# Design review of a minibinder for a DUF937 protein

The target is a DUF937 domain-containing protein from Chloroflexota.

Target sequence: MDLNTQMPNIVDSVLPVVNSIIGGVMKSGDSGVWGKAREVVAIGEFLKNAPQYYGDNDLIRGIVDGLGEFDLKKIDLSAITVDGVLSQVTGLRGALDGLGQPGSDIKQFLYGLAEFVAKAAGGGLMGSGVKVSEGEAGYLKTLKTTLGL

Starting binder sequence: NNISEEEMEELKIIKKELEDIMEFLLDKIEHVNDRIEFVKKLIRENKGDKKKRKRLRRILRSLRRAKSDLIKQLKATIDQYEEVMAKMNQ

In silico complex, binder last:
Amino acid sequence: MDLNTQMPNIVDSVLPVVNSIIGGVMKSGDSGVWGKAREVVAIGEFLKNAPQYYGDNDLIRGIVDGLGEFDLKKIDLSAITVDGVLSQVTGLRGALDGLGQPGSDIKQFLYGLAEFVAKAAGGGLMGSGVKVSEGEAGYLKTLKTTLGL
Amino acid sequence: NNISEEEMEELKIIKKELEDIMEFLLDKIEHVNDRIEFVKKLIRENKGDKKKRKRLRRILRSLRRAKSDLIKQLKATIDQYEEVMAKMNQ
């Protein structure tokens, strides 16, 4: 199968998993208006800086453009389970493994986003470092392994 | 240093006000996101109309600036909230 004809399908496959990954971060940490606010700021900062770190990767550009549709209202935290998120990530990983470097870049982008959002929620007292809650740390460790990173 | 009951009550009021502001800003960001997505849809649906696409892109840039400003306001509100929390824990 020609990988170039799969690129639009890959972006469409990744976008819903991004929402699930972010939902997993939110579910694994303390949630309230303060936590949601920090996470929204972190998502905004990460996406603003994404072109600087991921350059001209067309797949990641497509994903970032699609995430301009990111909407907390579409994340139903009551329906999200960490096991459900990891199942979606496992399903996506097979497609990403088949893409070589572009797939590896997407895995790093997904993990980097989750990590950045989790650190923002845990490190709110200015420059205290990059601490995450125990729940978020466990989630991030498992996400990294599931992505094959 | 002990915080008086009056000072603690004032901090609790400010904390609640900041929580309400964060909720308000989150809601406004969600509405701007919805408008951004709607404008992006219109741009996709008008590939043959250069004038309309150019106008829609100006609207999109304005919405993205508004979103960026709201995120900056949210970050400032978070900073204030964390200062209040720190005072309450002294």
């Amino acid at each position: 199968m020609d990988l170039n004809t799969q690129m639009p399908n890959i972006v469409d496959s990744v976008l819903p998993v991004v929402n699930s990954i972010i939902g997993g971060v939110m579910k694994s940490g303390d949630s309230g208006v303060w936590g949601k606010a920090r996470e929204v700021v972190a998502i905004g900062e990460f996406l603003k800086n994404a072109p600087q770190y991921y350059g001209d990767n067309d797949l990641i550009r497509g994903i970032v453009d699609g995430l301009g549709e990111f909407d907390l209202k579409k994340i139903d935290l009551s329906a999200i389970t960490v096991d459900g998120v990891l199942s979606q990530v496992t399903g996506l990983r097979g497609a990403l493994d088949g893409l070589g470097q572009p797939g590896s870049d997407i895995k790093q982008f997904l993990y980097g986003l989750a990590e950045f959002v989790a650190k923002a929620a845990g490190g709110g007292l200015m420059g205290s470092g990059v601490k995450v809650s125990e729940g978020e740390a466990g989630y991030l460790k498992t996400l990294k392994t599931t992505l094959g990173l | 240093n002990n915080i008086s009951e009056e000072e603690m009550e004032e901090l609790k009021i400010i904390k609640k006000e900041l929580e309400d502001i964060m909720e308000f800003l989150l809601d406004k960001i969600e509405h701007v996101n919805d408008r951004i997505e709607f404008v992006k849809k219109l741009i996709r649906e008008n590939k043959g109309d250069k004038k309309k696409r150019k106008r829609l892109r100006r609207i999109l840039r304005s919405l993205r600036r508004a979103k960026s400003d709201l995120i900056k306001q949210l970050k400032a509100t978070i900073d204030q909230y964390e200062e209040v929390m720190a005072k309450m824990n002294q």

Every structure and binding effect described here is a computational prediction, not a measurement.

## Step 1: Glu30→Trp

Glu30, in the binder's first helix, rests against the target's Lys73 and holds its negative charge near the target's Asp71. Glu30→Trp seems to enhance predicted affinity, and the variant becomes the parent sequence.

Tryptophan touches both target residues and hydrogen-bonds to Asp71. The binder's Asn33 also shifts its hydrogen bond from the target's Phe70 backbone to Asp71. Replacing a repelling acid with a hydrogen-bond donor probably explains the gain.

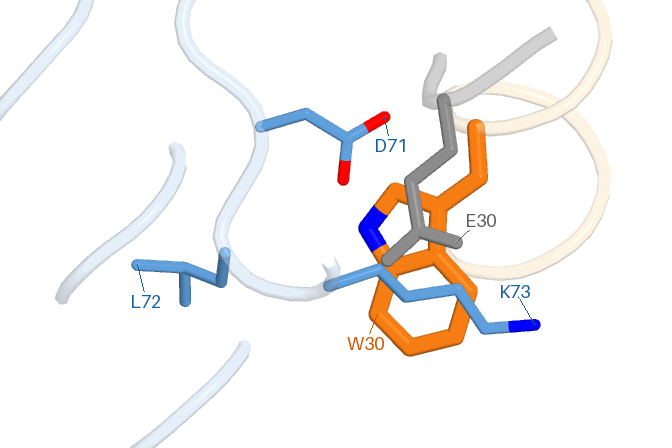
Glu30→Trp beside the target's Asp71, Leu72 and Lys73, with the old side chain gray, the new one orange and target residues blue. These views use one predicted model apiece and draw its polar contacts as dashes; some don't hold up in repeat predictions, and the text doesn't count them.

## Step 2: Leu26→Phe + Asp27→Glu + Trp30→Ser

In the first helix, Leu26 lies against the target's Lys36, Ala37 and Val40, Asp27 has no lasting contact, and Trp30 engages the target's Asp71 and Lys73. As a variant of the parent sequence, the triple mutant is predicted to be a stronger binder, and all three mutations carry forward.

Phe26 trades Val40 for the target's Val33, Leu72 and Lys73, while Glu27 forms a salt bridge with Lys73. Ser30 keeps the hydrogen bond to Asp71, and the binder's Asn33 regains the target's Phe70 backbone. Broader hydrophobic contact and a longer acid could both help, but their shares cannot be separated.

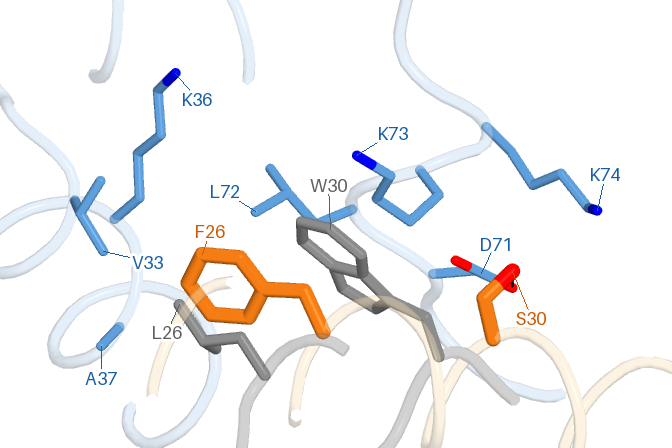
Leu26→Phe and Trp30→Ser with the target's Val33, Lys36, Ala37 and Asp71 to Lys74.

## Step 3: Tyr81→Phe

Tyr81, in the binder's second helix, leans on the target's Trp34. Computed affinity following Tyr81→Phe turns out about the same, so tyrosine stays.

Phenylalanine keeps the contact, suggesting that the hydroxyl adds little to what the ring provides.

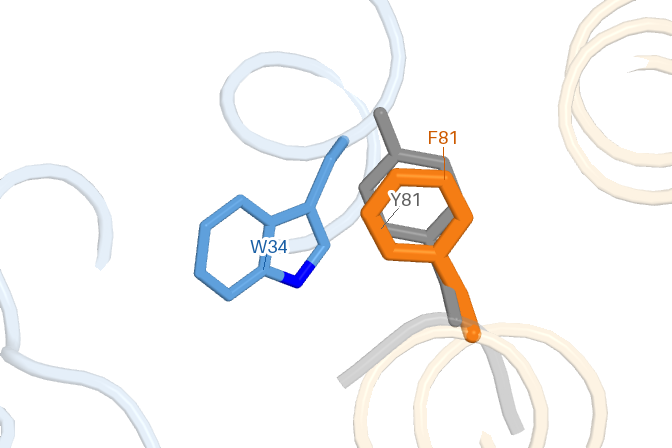
Tyr81→Phe next to the target's Trp34.

## Step 4: Glu37→Tyr

Glu37, in the first helix, sits near the like-charged Glu69 of the target. Against the parent sequence, the Glu37→Tyr variant roughly ties on predicted affinity and is not kept.

Tyrosine finds no steady partner, though the binder's Lys67 gains a hydrogen bond to the target's Gly68 backbone. The repulsion at this position apparently costs little.

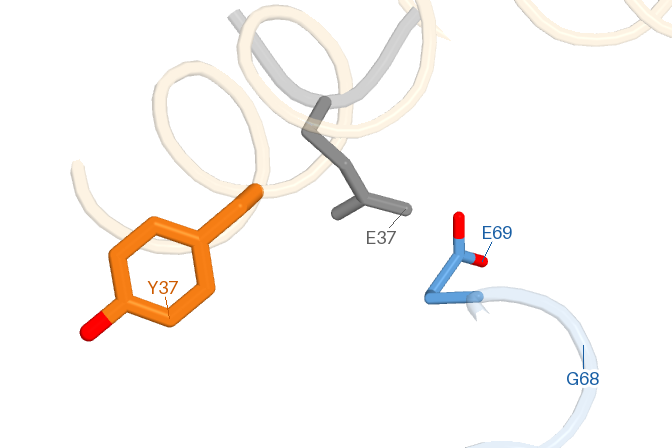
Glu37→Tyr near the target's Gly68 and Glu69.

## Step 5: Asn33→Arg

Asn33, in the first helix, meets a target loop, touching Glu69 and hydrogen-bonding to Asp71 and the Phe70 backbone. Asn33→Arg seems to diminish predicted affinity sharply and is dropped.

The variant cannot be placed confidently on the target, so its contacts are unknown. A positive charge might look suited to this acidic loop, but arginine may be too long to stand in for a compact amide.

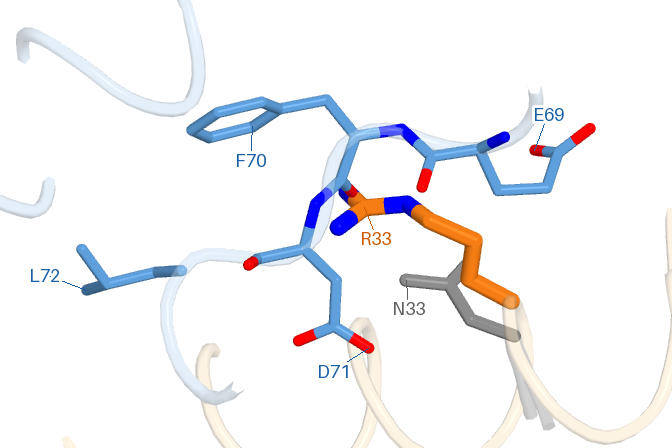
Asn33→Arg laid onto the parent's pose, with the target's Glu69 to Leu72.

## Step 6: Phe26→Tyr + Glu27→Phe + Glu82→Lys

Phe26 contacts the target's Val33, Lys36, Ala37, Leu72 and Lys73, and Glu27 pairs with that same Lys73. Glu82, in the second helix, hydrogen-bonds to the target's Trp34 and forms a salt bridge with its Arg38. This variant of the parent sequence is predicted to be a far weaker binder and is discarded.

No reliable binding arrangement emerges. The mutations remove salt-bridging acids, put a positive charge near Arg38 and add a hydroxyl to a largely nonpolar contact. Any of these could be responsible.

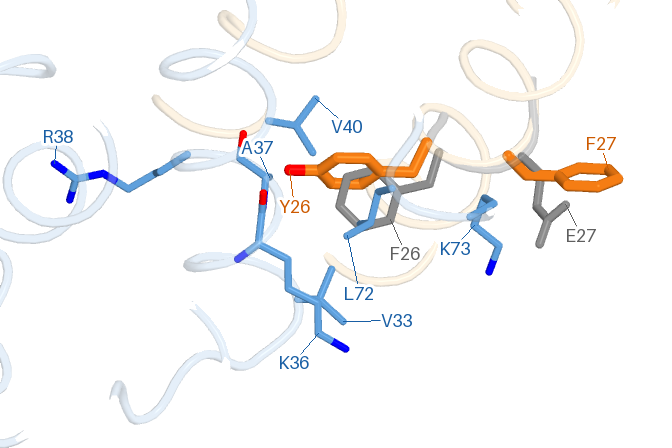
Phe26→Tyr and Glu27→Phe laid onto the parent's pose, with the target's Val33, Lys36, Ala37, Arg38, Val40, Leu72 and Lys73.

## Step 7: Met22→Lys + Glu37→Tyr + Arg64→Lys

Met22, in the first helix, covers the target's Val33, Trp34 and Ala37. Glu37 lies near the target's Glu69, which Arg64 of the second helix only grazes. Modelled affinity following these mutations turns out much lower, and none is kept.

Lys22 retains Trp34 and Ala37, but both it and the binder's Phe26 lose Val33. Tyr37 touches Glu69, Lys64 pairs with the target's Asp65, and the binder's Lys67 loses its salt bridge to Glu69. Since Glu37→Tyr alone is about neutral, a charge on the hydrophobic patch at position 22 is a plausible cause, though it is not isolated.

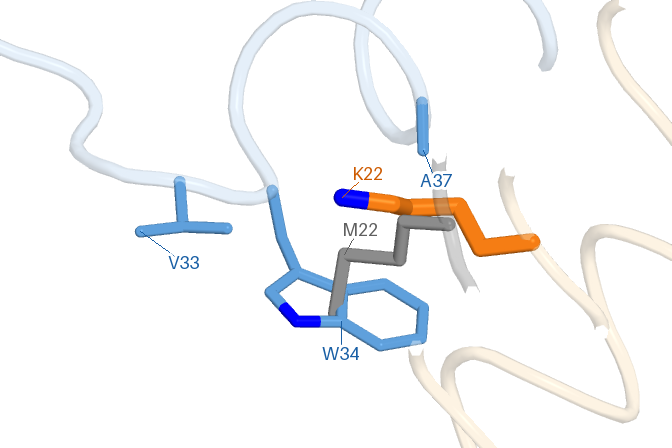
Met22→Lys against the target's Val33, Trp34 and Ala37.

## Step 8: Ser30→Tyr

Ser30 hydrogen-bonds to the target's Asp71 and touches its Lys73. Against the parent sequence, the Ser30→Tyr variant loses heavily on predicted affinity, so serine stays.

Tyrosine touches both residues without making the hydrogen bond. The binder's Phe26 also loses the target's Leu72, and its Asn33 loses the Phe70 backbone. Bulk alone is an unlikely explanation, since tryptophan fits here in step 1. Tyrosine's distant hydroxyl may instead be poorly placed for Asp71.

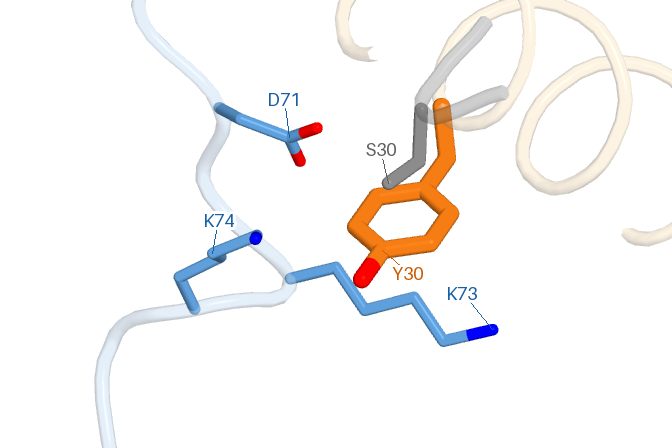
Ser30→Tyr with the target's Asp71, Lys73 and Lys74.

## Step 9: Asn33→Lys

The binder's Asn33 touches the target's Glu69 and hydrogen-bonds to its Asp71 and Phe70 backbone. Asn33→Lys seems to diminish computed affinity greatly and is set aside.

As with arginine, the binder's placement is uncertain. The shared result suggests that a long, positive side chain cannot reproduce asparagine's close fit to the loop.

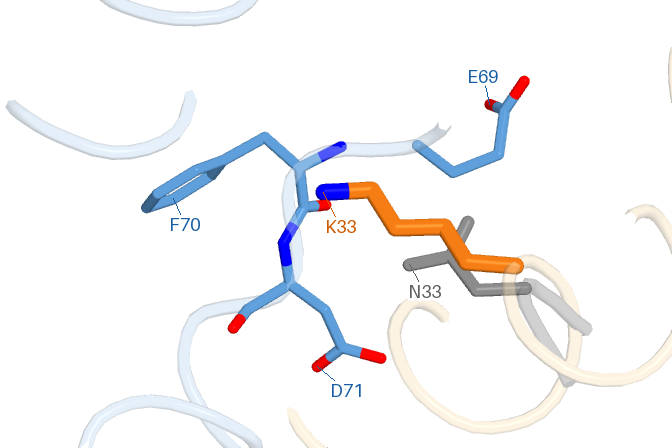
Asn33→Lys laid onto the parent's pose, with the target's Glu69, Phe70 and Asp71.

## Step 10: Glu27→Lys + Asn33→Phe + Lys75→Arg

Glu27 pairs with the target's Lys73, and Asn33 holds the target loop from Glu69 to Asp71. Lys75, in the second helix, touches the target's Val41 and pairs with its Glu45. The triple mutant is expected to bind far more weakly than the parent sequence and is not adopted.

The prediction yields no dependable complex. Lys27 could repel Lys73, and the side chain of Phe33 cannot supply asparagine's hydrogen bonds. The conservative Lys75→Arg cannot be judged separately.

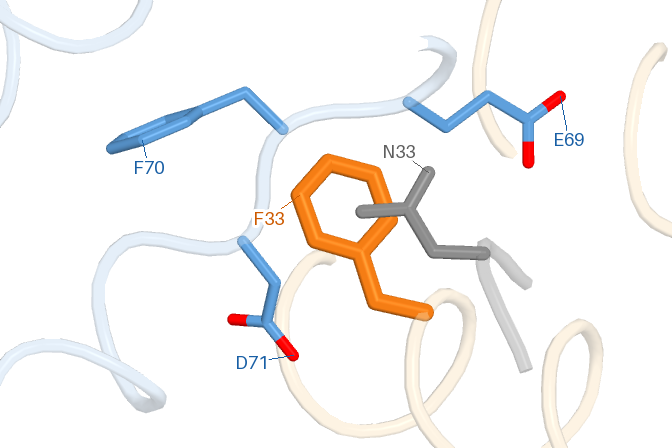
Asn33→Phe with the target's Glu69, Phe70 and Asp71.

## Step 11: Lys67→Tyr

Lys67, in the second helix, forms a salt bridge with the target's Glu69. Predicted affinity following Lys67→Tyr turns out higher, and this variant becomes the parent sequence.

Tyrosine lies against Glu69 and hydrogen-bonds to the target's Phe70 backbone, while the binder's Asn33 gives up both of those contacts. A rigid ring with a hydroxyl at its tip may hold the loop better than a flexible lysine does.

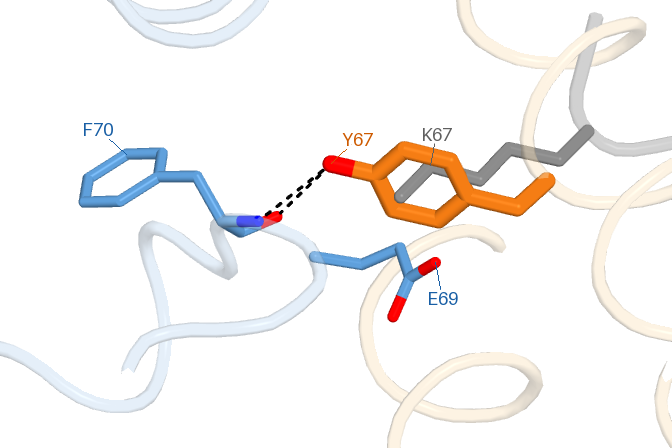
Lys67→Tyr beside the target's Glu69 and Phe70.

## Step 12: Ser30→His

Ser30 still hydrogen-bonds to the target's Asp71 and touches its Lys73. Against the parent sequence, the Ser30→His variant about ties on modelled affinity, and serine remains.

Histidine preserves both interactions and adds some packing against Asp71. Serine, histidine and tryptophan all make the hydrogen bond that glutamate and tyrosine lack, so donor placement probably matters more than size.

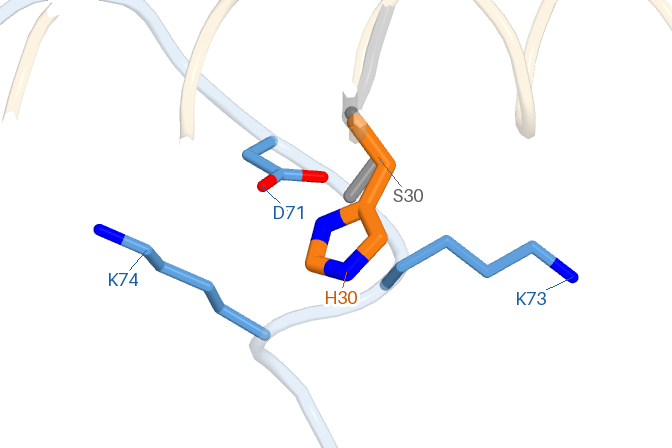
Ser30→His with the target's Asp71, Lys73 and Lys74.

## Step 13: Asp34→Trp

Asp34, in the first helix, pairs with the target's Lys74 but also sits near its acidic Asp71. Asp34→Trp seems to leave predicted affinity intact and is not carried forward.

The new ring makes no persistent contact with the target. Losing an attraction and a repulsion together may roughly cancel.

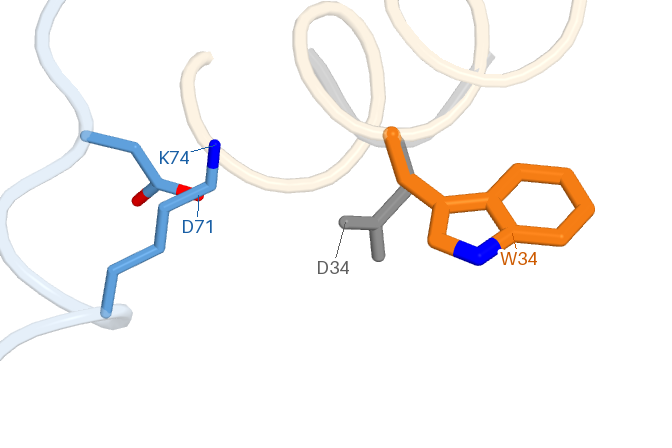
Asp34→Trp near the target's Asp71 and Lys74.

## Step 14: Glu27→Asp + Arg64→Glu + Glu82→Gln

Glu27, Arg64 and Glu82 form salt bridges with the target's Lys73, Glu69 and Arg38, respectively, and Glu82 also hydrogen-bonds to the target's Trp34. As a variant of the parent sequence, this combination is predicted to be a much weaker binder and is dropped.

Its position on the target is unresolved. Asp27 may fall short of Lys73, Glu64 could repel Glu69, and Gln82 has no charge to offer Arg38. The loss cannot be assigned to any one mutation.

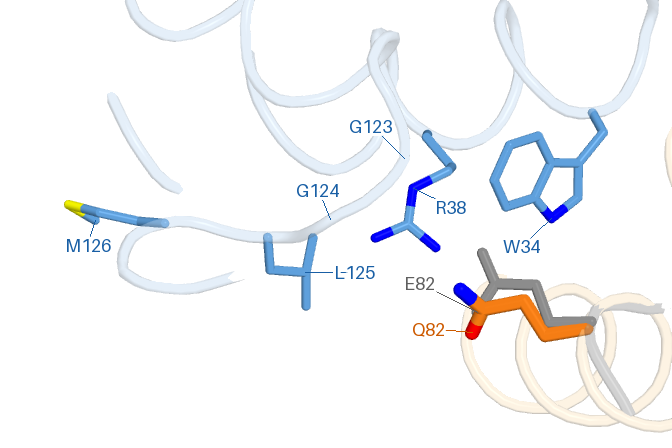
Glu82→Gln with the target's Trp34, Arg38 and Gly123 to Met126.

## Step 15: Glu19→Arg

Glu19, in the first helix, rests on the target's Val33. Computed affinity following Glu19→Arg turns out far lower, so glutamate stays.

Arginine only brushes Val33. Farther along the helix, Phe26 loses Val33 too, and Ser30 loses its hydrogen bond to the target's Asp71. The helix may sit differently, but the contacts do not explain so large an effect.

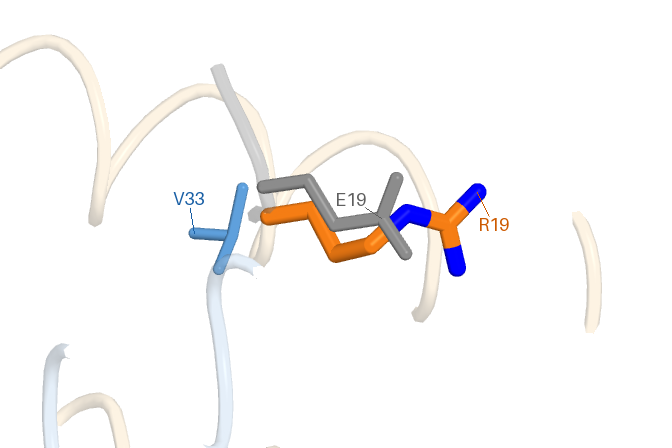
Glu19→Arg beside the target's Val33.

## Step 16: Leu74→Val

Leu74, in the second helix, nestles against the target's Ala37, Val40 and Val41. Against the parent sequence, the Leu74→Val variant loses on predicted affinity and is not kept.

Valine reaches only Val41. The binder's Glu19, Glu23 and Phe26 lose the target's Val33, while its Leu18, Glu19 and Thr77 pick up the target's Trp34. The shorter side chain probably underfills the patch and lets the binder shift.

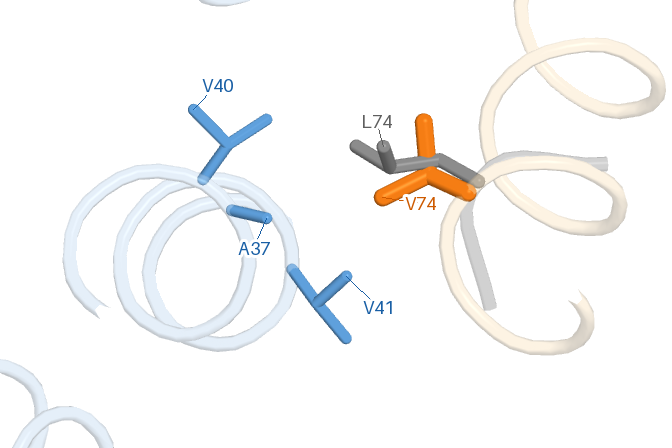
Leu74→Val facing the target's Ala37, Val40 and Val41.

## Step 17: Asp34→Pro

The binder's Asp34 sits between attraction to the target's Lys74 and repulsion from its Asp71. Asp34→Pro seems to leave modelled affinity about where it is, and the parent sequence stands.

Proline, which usually strains a helix, has no stable target contact. The binder's Glu27 loses the target's Lys73 and Ser30 loses its bond to Asp71, while Ile29 gains contact with Asp71 and Asn33 bonds to the Glu69 backbone. These gains may offset the losses, which suggests that neither lost interaction is indispensable.

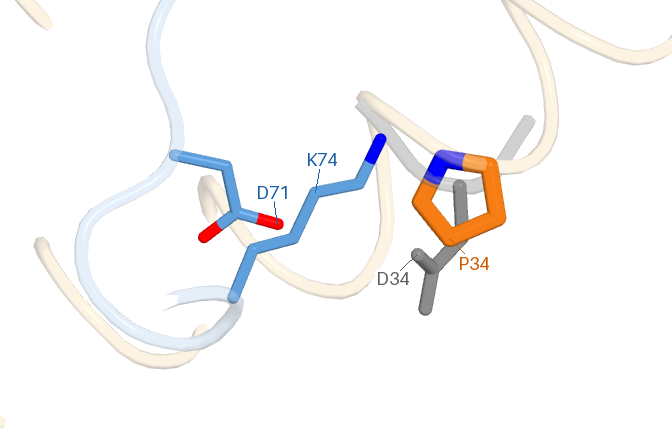
Asp34→Pro near the target's Asp71 and Lys74.

## Step 18: Asp34→Ser

This mutation also replaces the binder acid that pairs with the target's Lys74 near Asp71. The Asp34→Ser variant is predicted to bind about as effectively as the parent sequence, and aspartate is retained.

Serine does not engage the target consistently. With tryptophan, proline and serine all tolerated, this position appears to contribute little overall.

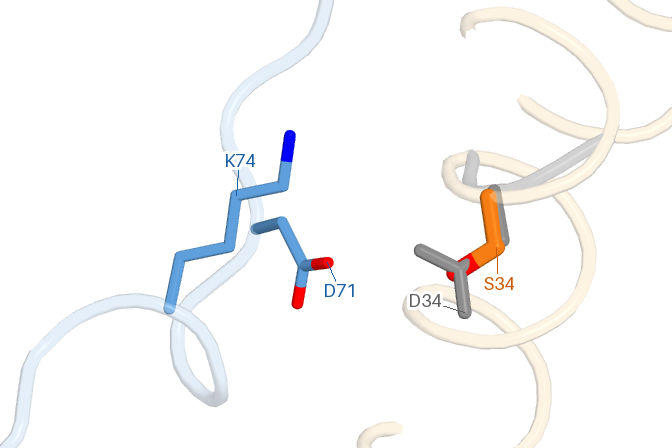
Asp34→Ser near the target's Asp71 and Lys74.

## The final design

The best design is the one from step 11. Relative to the start it carries Leu26→Phe + Asp27→Glu + Glu30→Ser + Lys67→Tyr. Its predicted binding is far stronger, and its interface is modelled with confidence.

Final binder sequence: NNISEEEMEELKIIKKELEDIMEFLFEKISHVNDRIEFVKKLIRENKGDKKKRKRLRRILRSLRRAYSDLIKQLKATIDQYEEVMAKMNQ

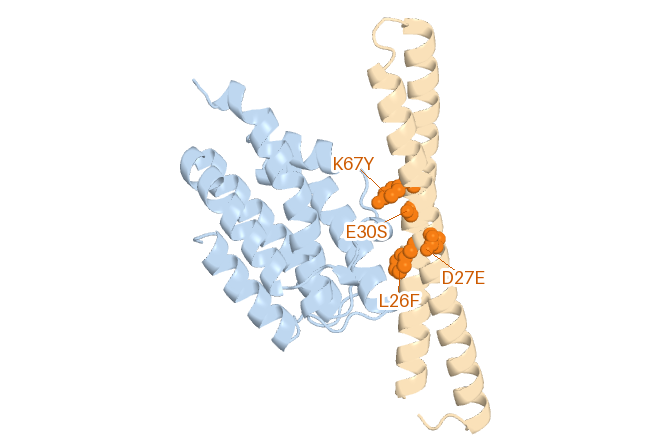
The whole final complex, with the target pale blue, the binder pale orange and side chains that differ from the start as orange spheres.

## What this target wants from a binder

The predictions favor hydrophobic cover over the target's helical patch of Val33, Trp34, Ala37, Val40 and Val41. The binder supplies it with Met22, Phe26, Leu74, Ile78 and an aromatic ring at 81, either tyrosine or phenylalanine. Leucine is preferred to the shorter valine at 74, whereas the evidence for Met22 and Phe26 comes only from combined mutations.

At the target's loop from Glu69 to Asp71, the predictions favor well-placed, neutral hydrogen-bonding groups: serine or histidine at binder position 30, asparagine at 33 and tyrosine at 67. They also lean toward keeping the binder's Glu27, Arg64 and Glu82 opposite the target's Lys73, Glu69 and Arg38, though none of these is tested alone.

The clearest choices to avoid in the binder are arginine or lysine at 33, tyrosine at 30 and arginine at 19, each with a large predicted cost. Binder position 34 tolerates very different side chains and 37 accepts tyrosine, but removing these acids from beside the target's own brings no predicted gain.